Biochemist: The target is a pentapeptide repeat-containing protein from Bacillaceae: MSGKIKIEQPKIPQDLTQANFQEIYYQDEPYLESCIITNCTIDREKMDKIVLSQVVFKNVTFSDVSFRNIELTDVIFDHCDLTNADFMGGSIHRVEFKESKLLGINLSDASLGNVFFENCNLNLSAFGYSSLKQVRFDHCSLEKC

The starting minibinder is: NEKPDVVFNSPAIEHLSEELQNELNLVLSKVAKKVDVVEVISSLKGKSEEEVREKIKELEKLI

A model of the two together, with the target as the first chain:
């Protein structure tokens, strides 16, 4: 029997407000909280230390994004495309990546706690020098060139 | 009895016995800060159980 681990799921409120990623610029410090963002493309955004708390992304493409030192707490990426997204140095806690394309995602130098990757394409991804606690990879593609 | 911090249920290693998969998950959990655990799992695709056991011995030296 494989060693099953218990992963704390994202703690997401039931009534999330539909939002637009550009709302992250409303604050002096870039953050989004308690919202759902759907069916869009986030294109060529480069921001250091953005903070996402209780956020759901569904059917979202992140094109040419760099979010180094990103802070994710209670976040879900569902049917998202994060190809070559740069999350280096990220702090990622209680996050689910579901049915998502994570091809070439950079998660190096990151801290992951209670993270579930389910049915994701993680080909060419980077996890070097990362701390992983309570992390599960189910039915993920993990090819390297 | 030991529980790993990282668990892979991946097509890359599904050909290995359950016992060997558990051993692999345990050693990867112990060396996760020193190696890219996804890169290691990827490199084991299609490897024999003997080759995987040899890799585990190499990884154990990093603990």
């Amino acid at each position: 029997m494989s060693g099953k681990i218990k992963i704390e799921q994202p703690k997401i409120p039931q009534d999330l407000t539909q939002a637009n990623f550009q709302e992250i610029y409303y604050q002096d410090e870039p953050y989004l909280e308690s919202c759902i963002i759907t069916n869009c493309t986030i294109d060529r955004e480069k921001m250091d230390k953005i903070v996402l708390s209780q956020v759901v992304f569904k059917n979202v493409t992140f094109s040419d994004v760099s979010f180094r030192n990103i802070e994710l707490t209670d976040v879900i990426f569902d049917h998202c495309d994060l190809t070559n997204a740069d999350f280096m140095g990220g702090s990622i806690h209680r996050v689910e990546f579901k049915e998502s394309k994570l091809l070439g995602i950079n998660l190096s130098d990151a801290s992951l706690g209670n993270v579930f990757f389910e049915n994701c394409n993680l080909n060419l991804s980077a996890f070097g020098y990362s701390s992983l606690k309570q992390v599960r990879f189910d039915h993920c593609s993990l090819e390297k060139c | 009895n030991e529980k790993p911090d990282v668990v892979f249920n991946s097509p890359a290693i599904e050909h290995l016995s359950e016992e060997l998969q558990n051993e692999l998950n345990l050693v990867l959990s112990k060396v996760a800060k020193k190696v890219d655990v996804v890169e290691v799992i990827s490199s084991l695709k299609g490897k024999s159980e003997e080759e995987v056991r040899e890799k585990i011995k190499e990884l154990e030296k990093l603990i």

Structural biologist: Every structure and effect on binding here is predicted, not measured.

Biochemist: Hypothetically, would changing the binder's asparagine 9 to glutamate and alanine 32 to leucine make binding worse or better?

Structural biologist: Worse, by prediction. Glu9 keeps the backbone hydrogen bonds to target Phe137 and His139 and gains a salt bridge to Arg136, but trades a hydrogen bond with Asp138 for a close approach of like charges. Leu32, in a loop, meets target Leu132. Repulsion may outweigh the gains, though either mutation could be responsible.

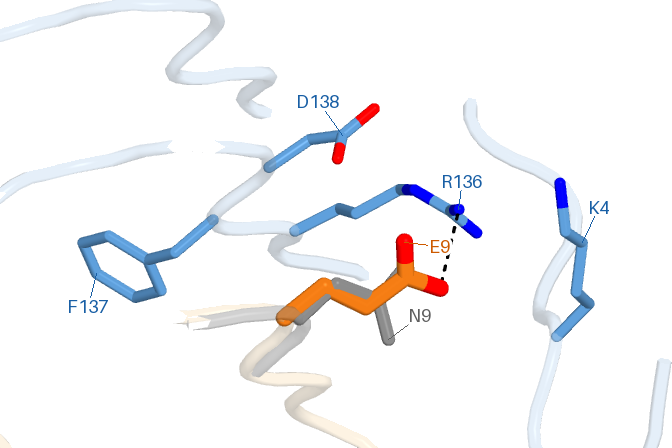
Asparagine 9 to glutamate, with the old side chain gray, the new one orange, and target Lys4, Arg136, Phe137 and Asp138 blue. In every panel, a dashed line is a polar contact in that particular model; the text counts only contacts that most of the models share.

Biochemist: Is a candidate with proline 4 to asparagine and asparagine 22 to glutamate likely to gain or lose affinity?

Structural biologist: Likely to lose it. The binder's loop residue Pro4 rests against target Ile5, which Asn4 only grazes. In the first helix, Glu22 touches target Ser2 but lacks Asn22's hydrogen bond to the Gly3 backbone. Either loss could matter.

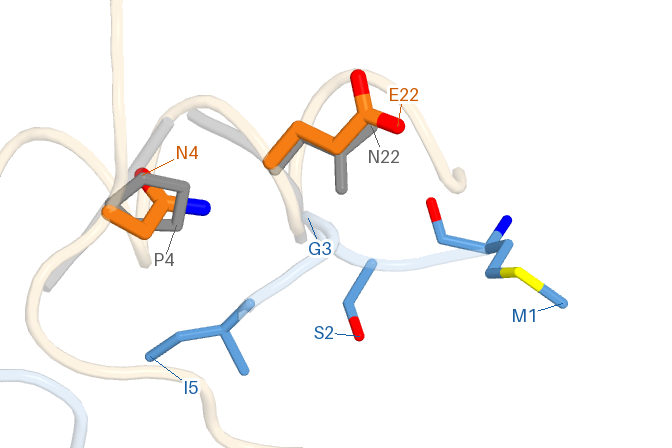
Proline 4 to asparagine and asparagine 22 to glutamate, near target Ser2, Gly3 and Ile5.

Biochemist: Does phenylalanine 8 to leucine leave affinity intact?

Structural biologist: No, predicted affinity drops. From the binder's strand, Phe8 lies against target Phe137 and Leu142, whereas leucine reaches only Phe137. Binder Val38 and Ile41 also lose contacts there, so leucine probably fits this hydrophobic patch less well.

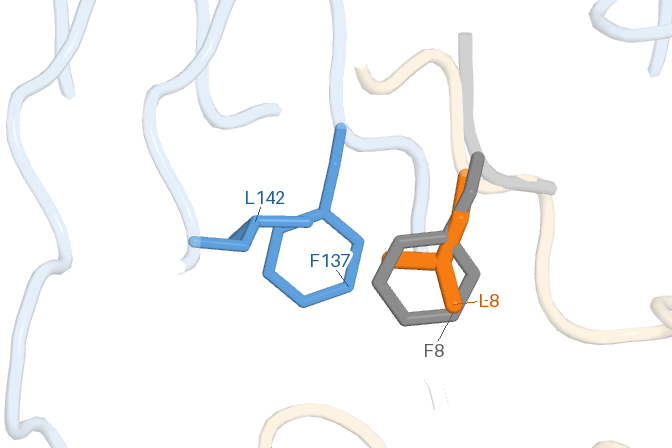
Phenylalanine 8 to leucine, beside target Phe137 and Leu142.

Biochemist: Would glutamine 21 to lysine with alanine 32 to serine make binding worse or better?

Structural biologist: Better, as modelled, so this becomes the incumbent. Neither residue at helix position 21 holds a steady target contact, and Ser32 merely brushes target Ser130 and Leu132. Binder Ser10 gains a hydrogen bond to the target's Cys140 backbone, but the mutated residues' own contacts don't explain the improvement.

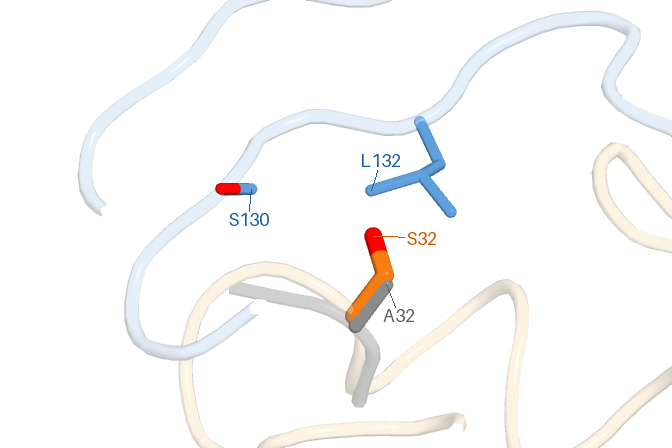
Alanine 32 to serine, near target Ser130 and Leu132.

Biochemist: Assess whether reverting lysine 21 to glutamine is likely to gain or lose affinity.

Structural biologist: Likely neither; predicted affinity holds. Position 21 still has no lasting contact, and the Ser10 hydrogen bond disappears without evident cost. That points to Ser32 as the source of the earlier gain. The incumbent keeps Lys21.

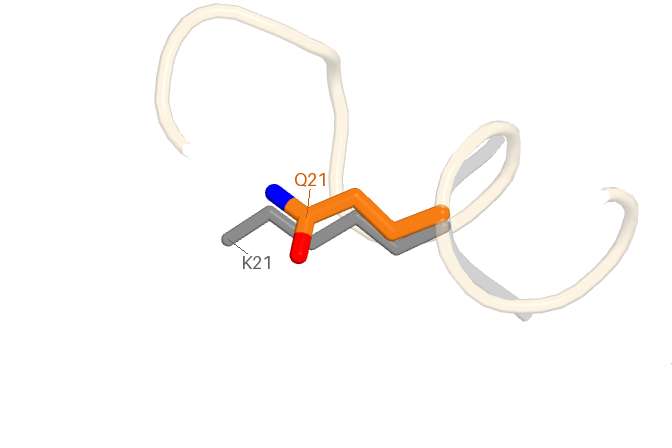
Lysine 21 to glutamine, with no target residue close enough to draw.

Biochemist: Does aspartate 5 to glutamate leave affinity intact?

Structural biologist: Yes, computed affinity is intact, and Asp5 stays. Glutamate at this loop position gives up a salt bridge to target Lys133 and a hydrogen bond to Gln134, but preserves the backbone pairing with Gln134 and Val135. The lost side-chain interactions therefore seem dispensable.

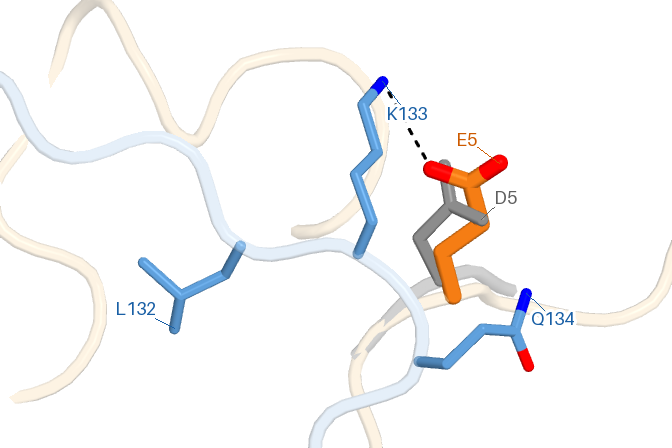
Aspartate 5 to glutamate, alongside target Leu132, Lys133 and Gln134.

Biochemist: Would phenylalanine 8 to tyrosine plus proline 11 to lysine bind worse or better?

Structural biologist: Far worse, by prediction. Previously Phe8 sits against target Phe137 and Leu142, and Pro11, in a loop, skims Cys140. This candidate cannot be placed reliably on the target, so there are no new contacts to interpret.

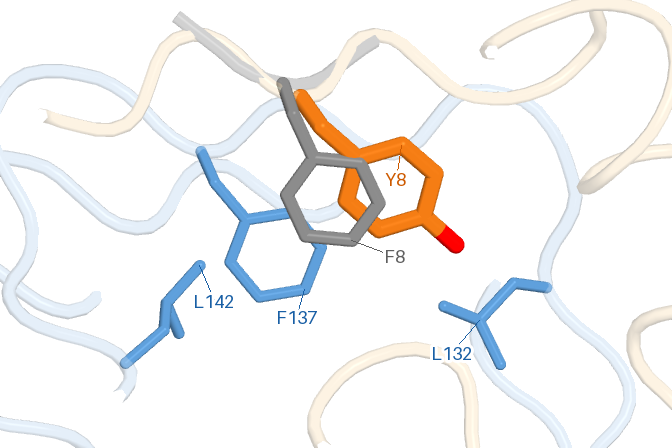
Phenylalanine 8 to tyrosine, with target Leu132, Phe137 and Leu142.

Biochemist: Is aspartate 5 to leucine with aspartate 36 to isoleucine likely to gain or lose affinity?

Structural biologist: Likely to lose it. Leu5 retains the backbone pairing but drops the salt bridge to target Lys133. Ile36, in a loop, still touches target Phe127 and Gly128, but its side chain cannot hydrogen-bond to their backbone or pair with Lys144 as aspartate does. That may be the cost, although neither mutation is isolated.

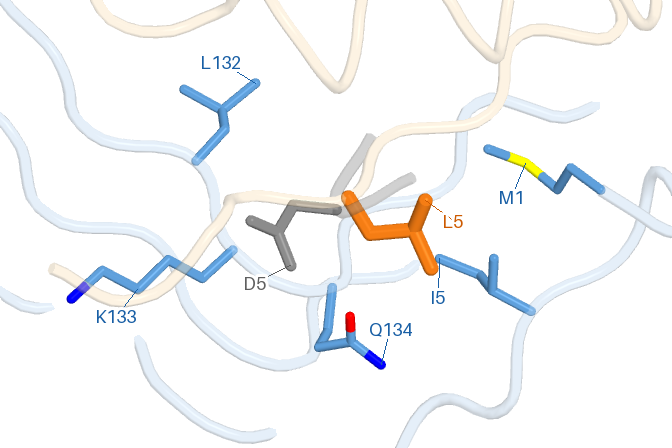
Aspartate 5 to leucine, near target Ile5, Lys133 and Gln134.

Biochemist: Does valine 6 to phenylalanine leave affinity intact?

Structural biologist: No, predicted affinity drops sharply. On the binder's strand, Val6 nestles against target Leu132 and Phe137. Phenylalanine keeps Leu132 but meets Val135 instead of Phe137, suggesting that the ring is too bulky to sit in the same place.

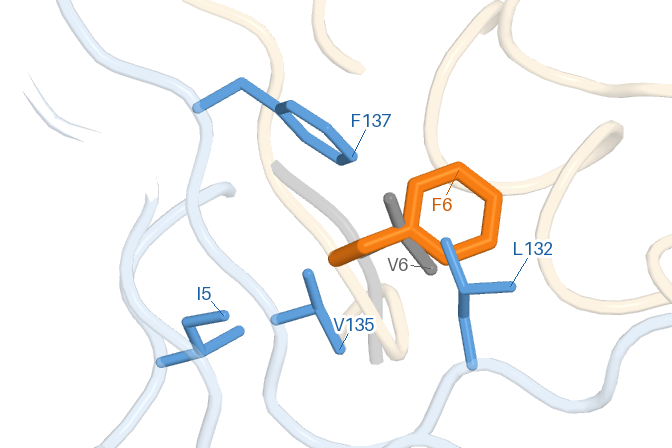
Valine 6 to phenylalanine, among target Ile5, Leu132, Val135 and Phe137.

Biochemist: Would valine 6 to isoleucine make binding worse or better?

Structural biologist: Better, as computed, and Ile6 joins the incumbent. It touches target Leu132 and Phe137 just as valine does. Isoleucine retains the beta branching that suits a strand, and its extra carbon plausibly fills the space more snugly.

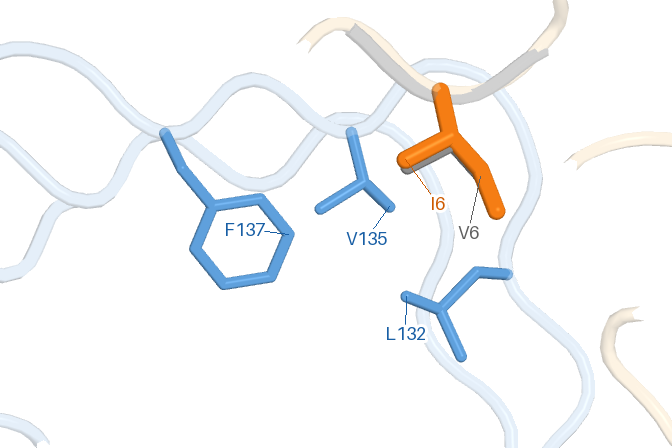
Valine 6 to isoleucine, beside target Leu132, Val135 and Phe137.

Biochemist: Assess phenylalanine 8 to tryptophan with lysine 33 to histidine: a likely gain or loss?

Structural biologist: A large predicted loss of affinity. Trp8 still contacts target Phe137 and Leu142, but binder Val38 leaves Phe137 and Ser42 loses its hydrogen bond to Leu142. Perhaps the larger ring crowds its neighbours. His33 could also contribute, since it loosens that loop's contact with target Ser130 and Ser131.

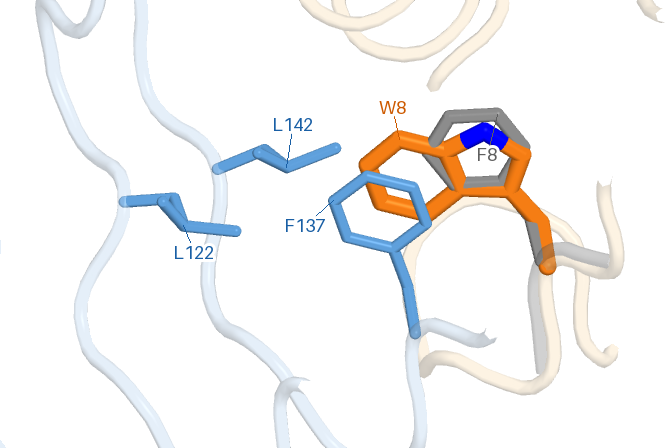
Phenylalanine 8 to tryptophan, with target Leu122, Phe137 and Leu142.

Biochemist: Does aspartate 36 to glutamate preserve affinity?

Structural biologist: No, modelled affinity falls steeply. Glu36 still hydrogen-bonds to the backbone of target Phe127 and Gly128, but no longer lies snugly against them, and binder Val38 loses target Phe137. With charge unchanged, the extra length is the likely problem.

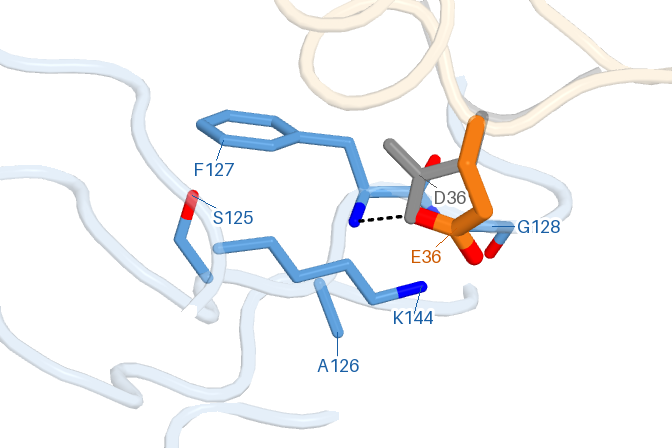
Aspartate 36 to glutamate, near target Phe127, Gly128 and Lys144.

Biochemist: Would phenylalanine 8 to tyrosine alone make binding worse or better?

Structural biologist: Far worse, in the prediction. The ring still meets target Phe137 and Leu142, while binder Ser10 loses its hydrogen bond to Cys140. Putting a hydroxyl into this hydrophobic patch is probably costly, and could account for the earlier result with Lys11 too.

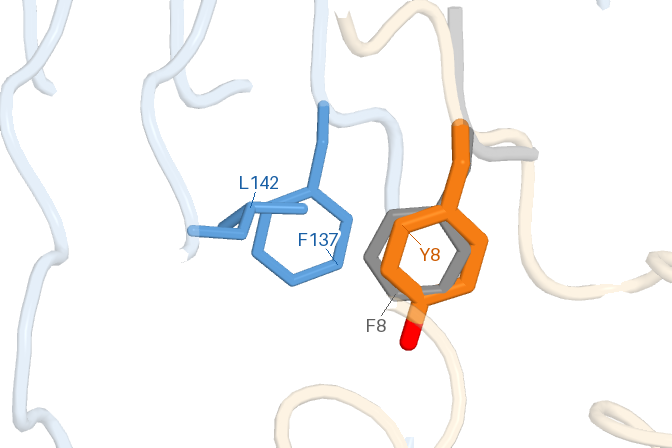
Phenylalanine 8 to tyrosine, beside target Phe137 and Leu142.

Biochemist: Is serine 10 to valine likely to gain or lose affinity?

Structural biologist: Likely to gain a great deal, making this the incumbent. In the loop after the strand, Ser10 offers a hydrogen bond to the target's Cys140 backbone. Valine instead settles against Phe137, Cys140 and Leu142, apparently extending the hydrophobic cluster around binder Phe8.

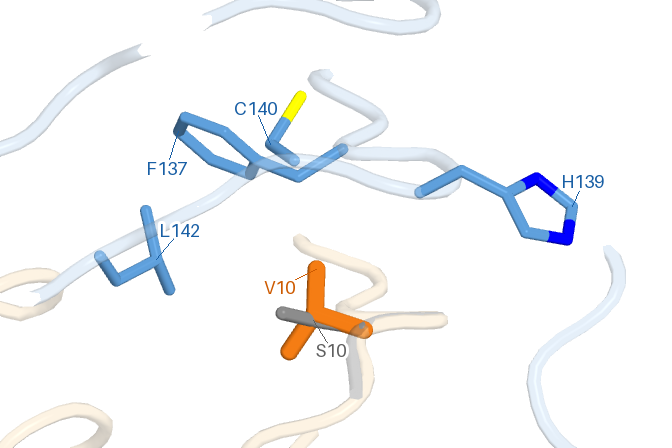
Serine 10 to valine, among target Phe137, His139, Cys140 and Leu142.

Biochemist: Does valine 10 to alanine with proline 11 to glutamate leave affinity intact?

Structural biologist: No, expected affinity drops a long way. Ala10 loses target Phe137 and scarcely reaches Cys140 and Leu142, while Glu11 lacks even proline's light touch on His139 and Cys140. Alanine looks too small, though losing proline's rigidity may matter as well.

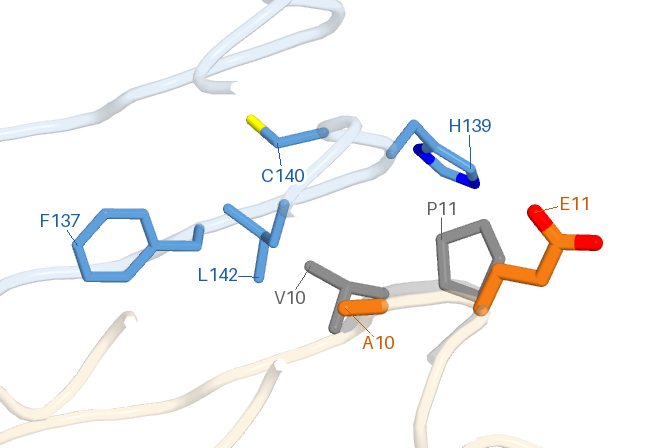
Valine 10 to alanine and proline 11 to glutamate, with target Phe137, His139, Cys140 and Leu142.

Biochemist: Would lysine 33 to methionine make binding worse or better?

Structural biologist: Neither, by prediction, so Lys33 stays. Both residues lean against target Ser131, which suggests that this loop contact doesn't need the positive charge.

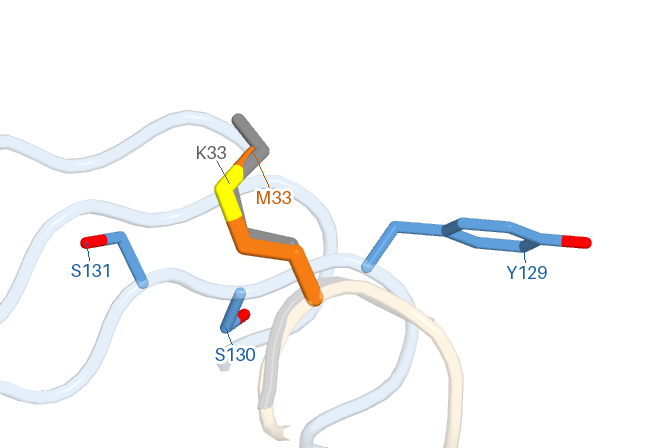
Lysine 33 to methionine, near target Tyr129, Ser130 and Ser131.

Biochemist: Is glutamate 18 to methionine likely to gain or lose affinity?

Structural biologist: Likely neither; computed affinity holds, and Glu18 stays. From the first helix, glutamate hydrogen-bonds to target Ser2, which methionine hardly reaches. That bond seems to contribute little.

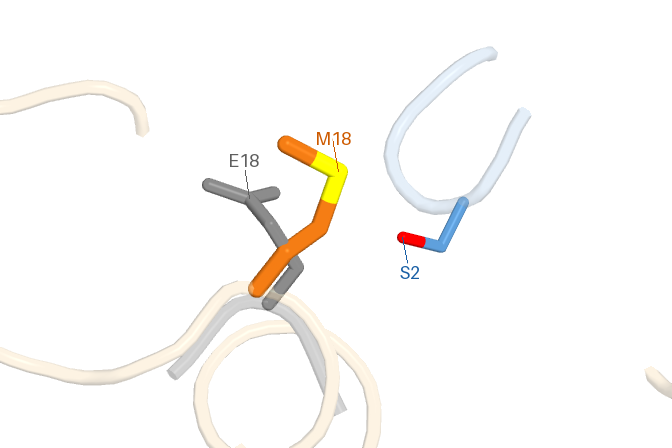
Glutamate 18 to methionine, beside target Ser2.

Biochemist: Does valine 10 to leucine with valine 37 to lysine leave affinity intact?

Structural biologist: No, predicted affinity is much lower. Leu10 still meets target Phe137, Cys140 and Leu142. Lys37, in the second helix, loses valine's faint contact with target Leu132, and neighbouring Asp36 lets go of target Phe127. That disturbance may matter, but the mutations can't be separated.

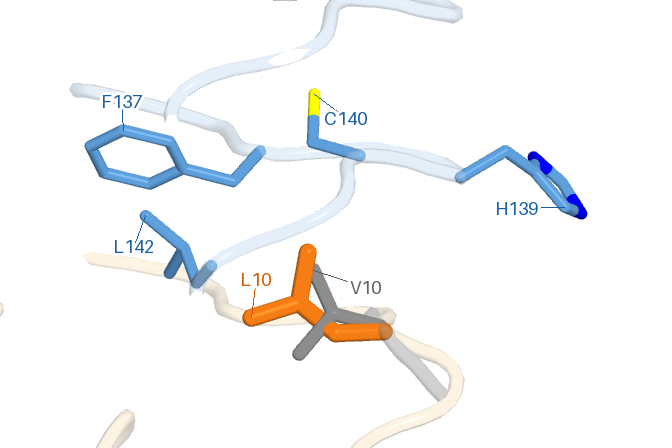
Valine 10 to leucine, among target Phe137, His139, Cys140 and Leu142.

Biochemist: Would asparagine 9 to tyrosine with serine 42 to tryptophan bind worse or better?

Structural biologist: Far worse, as modelled. Tyr9 preserves the backbone pairing and the contact with target Asp138. Trp42, in the second helix, spreads over target Leu142, Glu143 and Lys144 but forfeits serine's hydrogen bond to the Leu142 backbone. Bulk at either position could be responsible.

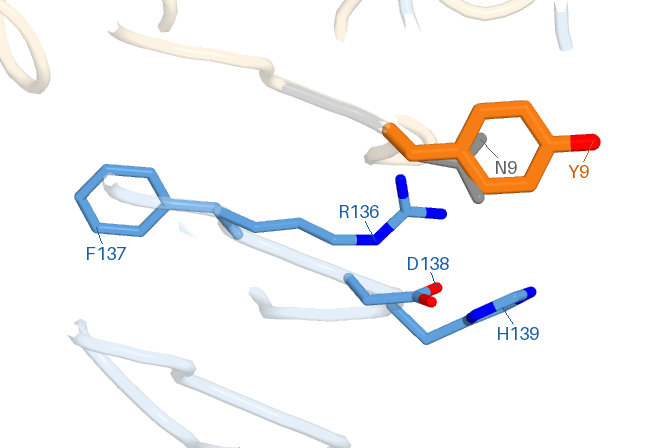
Asparagine 9 to tyrosine, alongside target Arg136, Phe137, Asp138 and His139.

Biochemist: Which design is best overall?

Structural biologist: The incumbent carrying valine 6 to isoleucine, serine 10 to valine, glutamine 21 to lysine and alanine 32 to serine. It is predicted to bind far better than the start, with a confidently modelled interface.

Its sequence is: NEKPDIVFNVPAIEHLSEELKNELNLVLSKVSKKVDVVEVISSLKGKSEEEVREKIKELEKLI

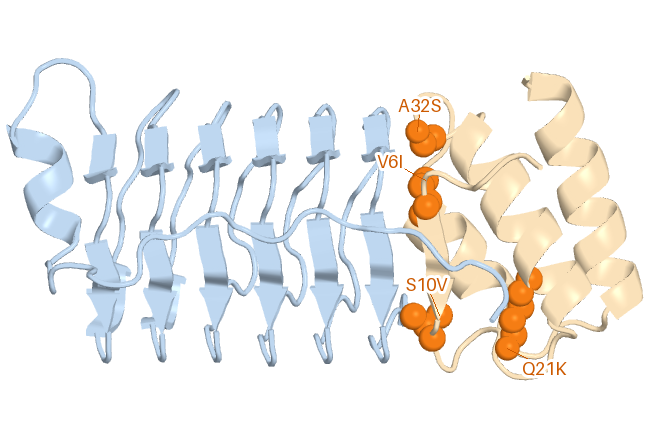
The final complex, with the target pale blue, the binder pale orange and side chains that differ from the start as orange spheres.

Biochemist: What does this target want from a binder?

Structural biologist: The predictions favor backbone pairing through binder positions 5, 7 and 9 with target Gln134, Val135, Phe137 and His139, alongside closely fitted hydrophobic side chains covering target Leu132, Phe137 and Leu142. In the binder, that means isoleucine at 6, phenylalanine at 8 and valine at 10, supported by Val38 and Ile41. They also favor short polar side chains that bond to the target's backbone: Asp36 and, less certainly, Ser42. Serine at 32 appears helpful for unclear reasons, while positions 5, 18, 21 and 33 each tolerate a substitution.

They disfavor phenylalanine at 6, leucine or tyrosine at 8, and glutamate at 36. Tryptophan at 8 or 42, glutamate or tyrosine at 9, and alanine or leucine at 10 also look risky, though that evidence comes only from paired mutations.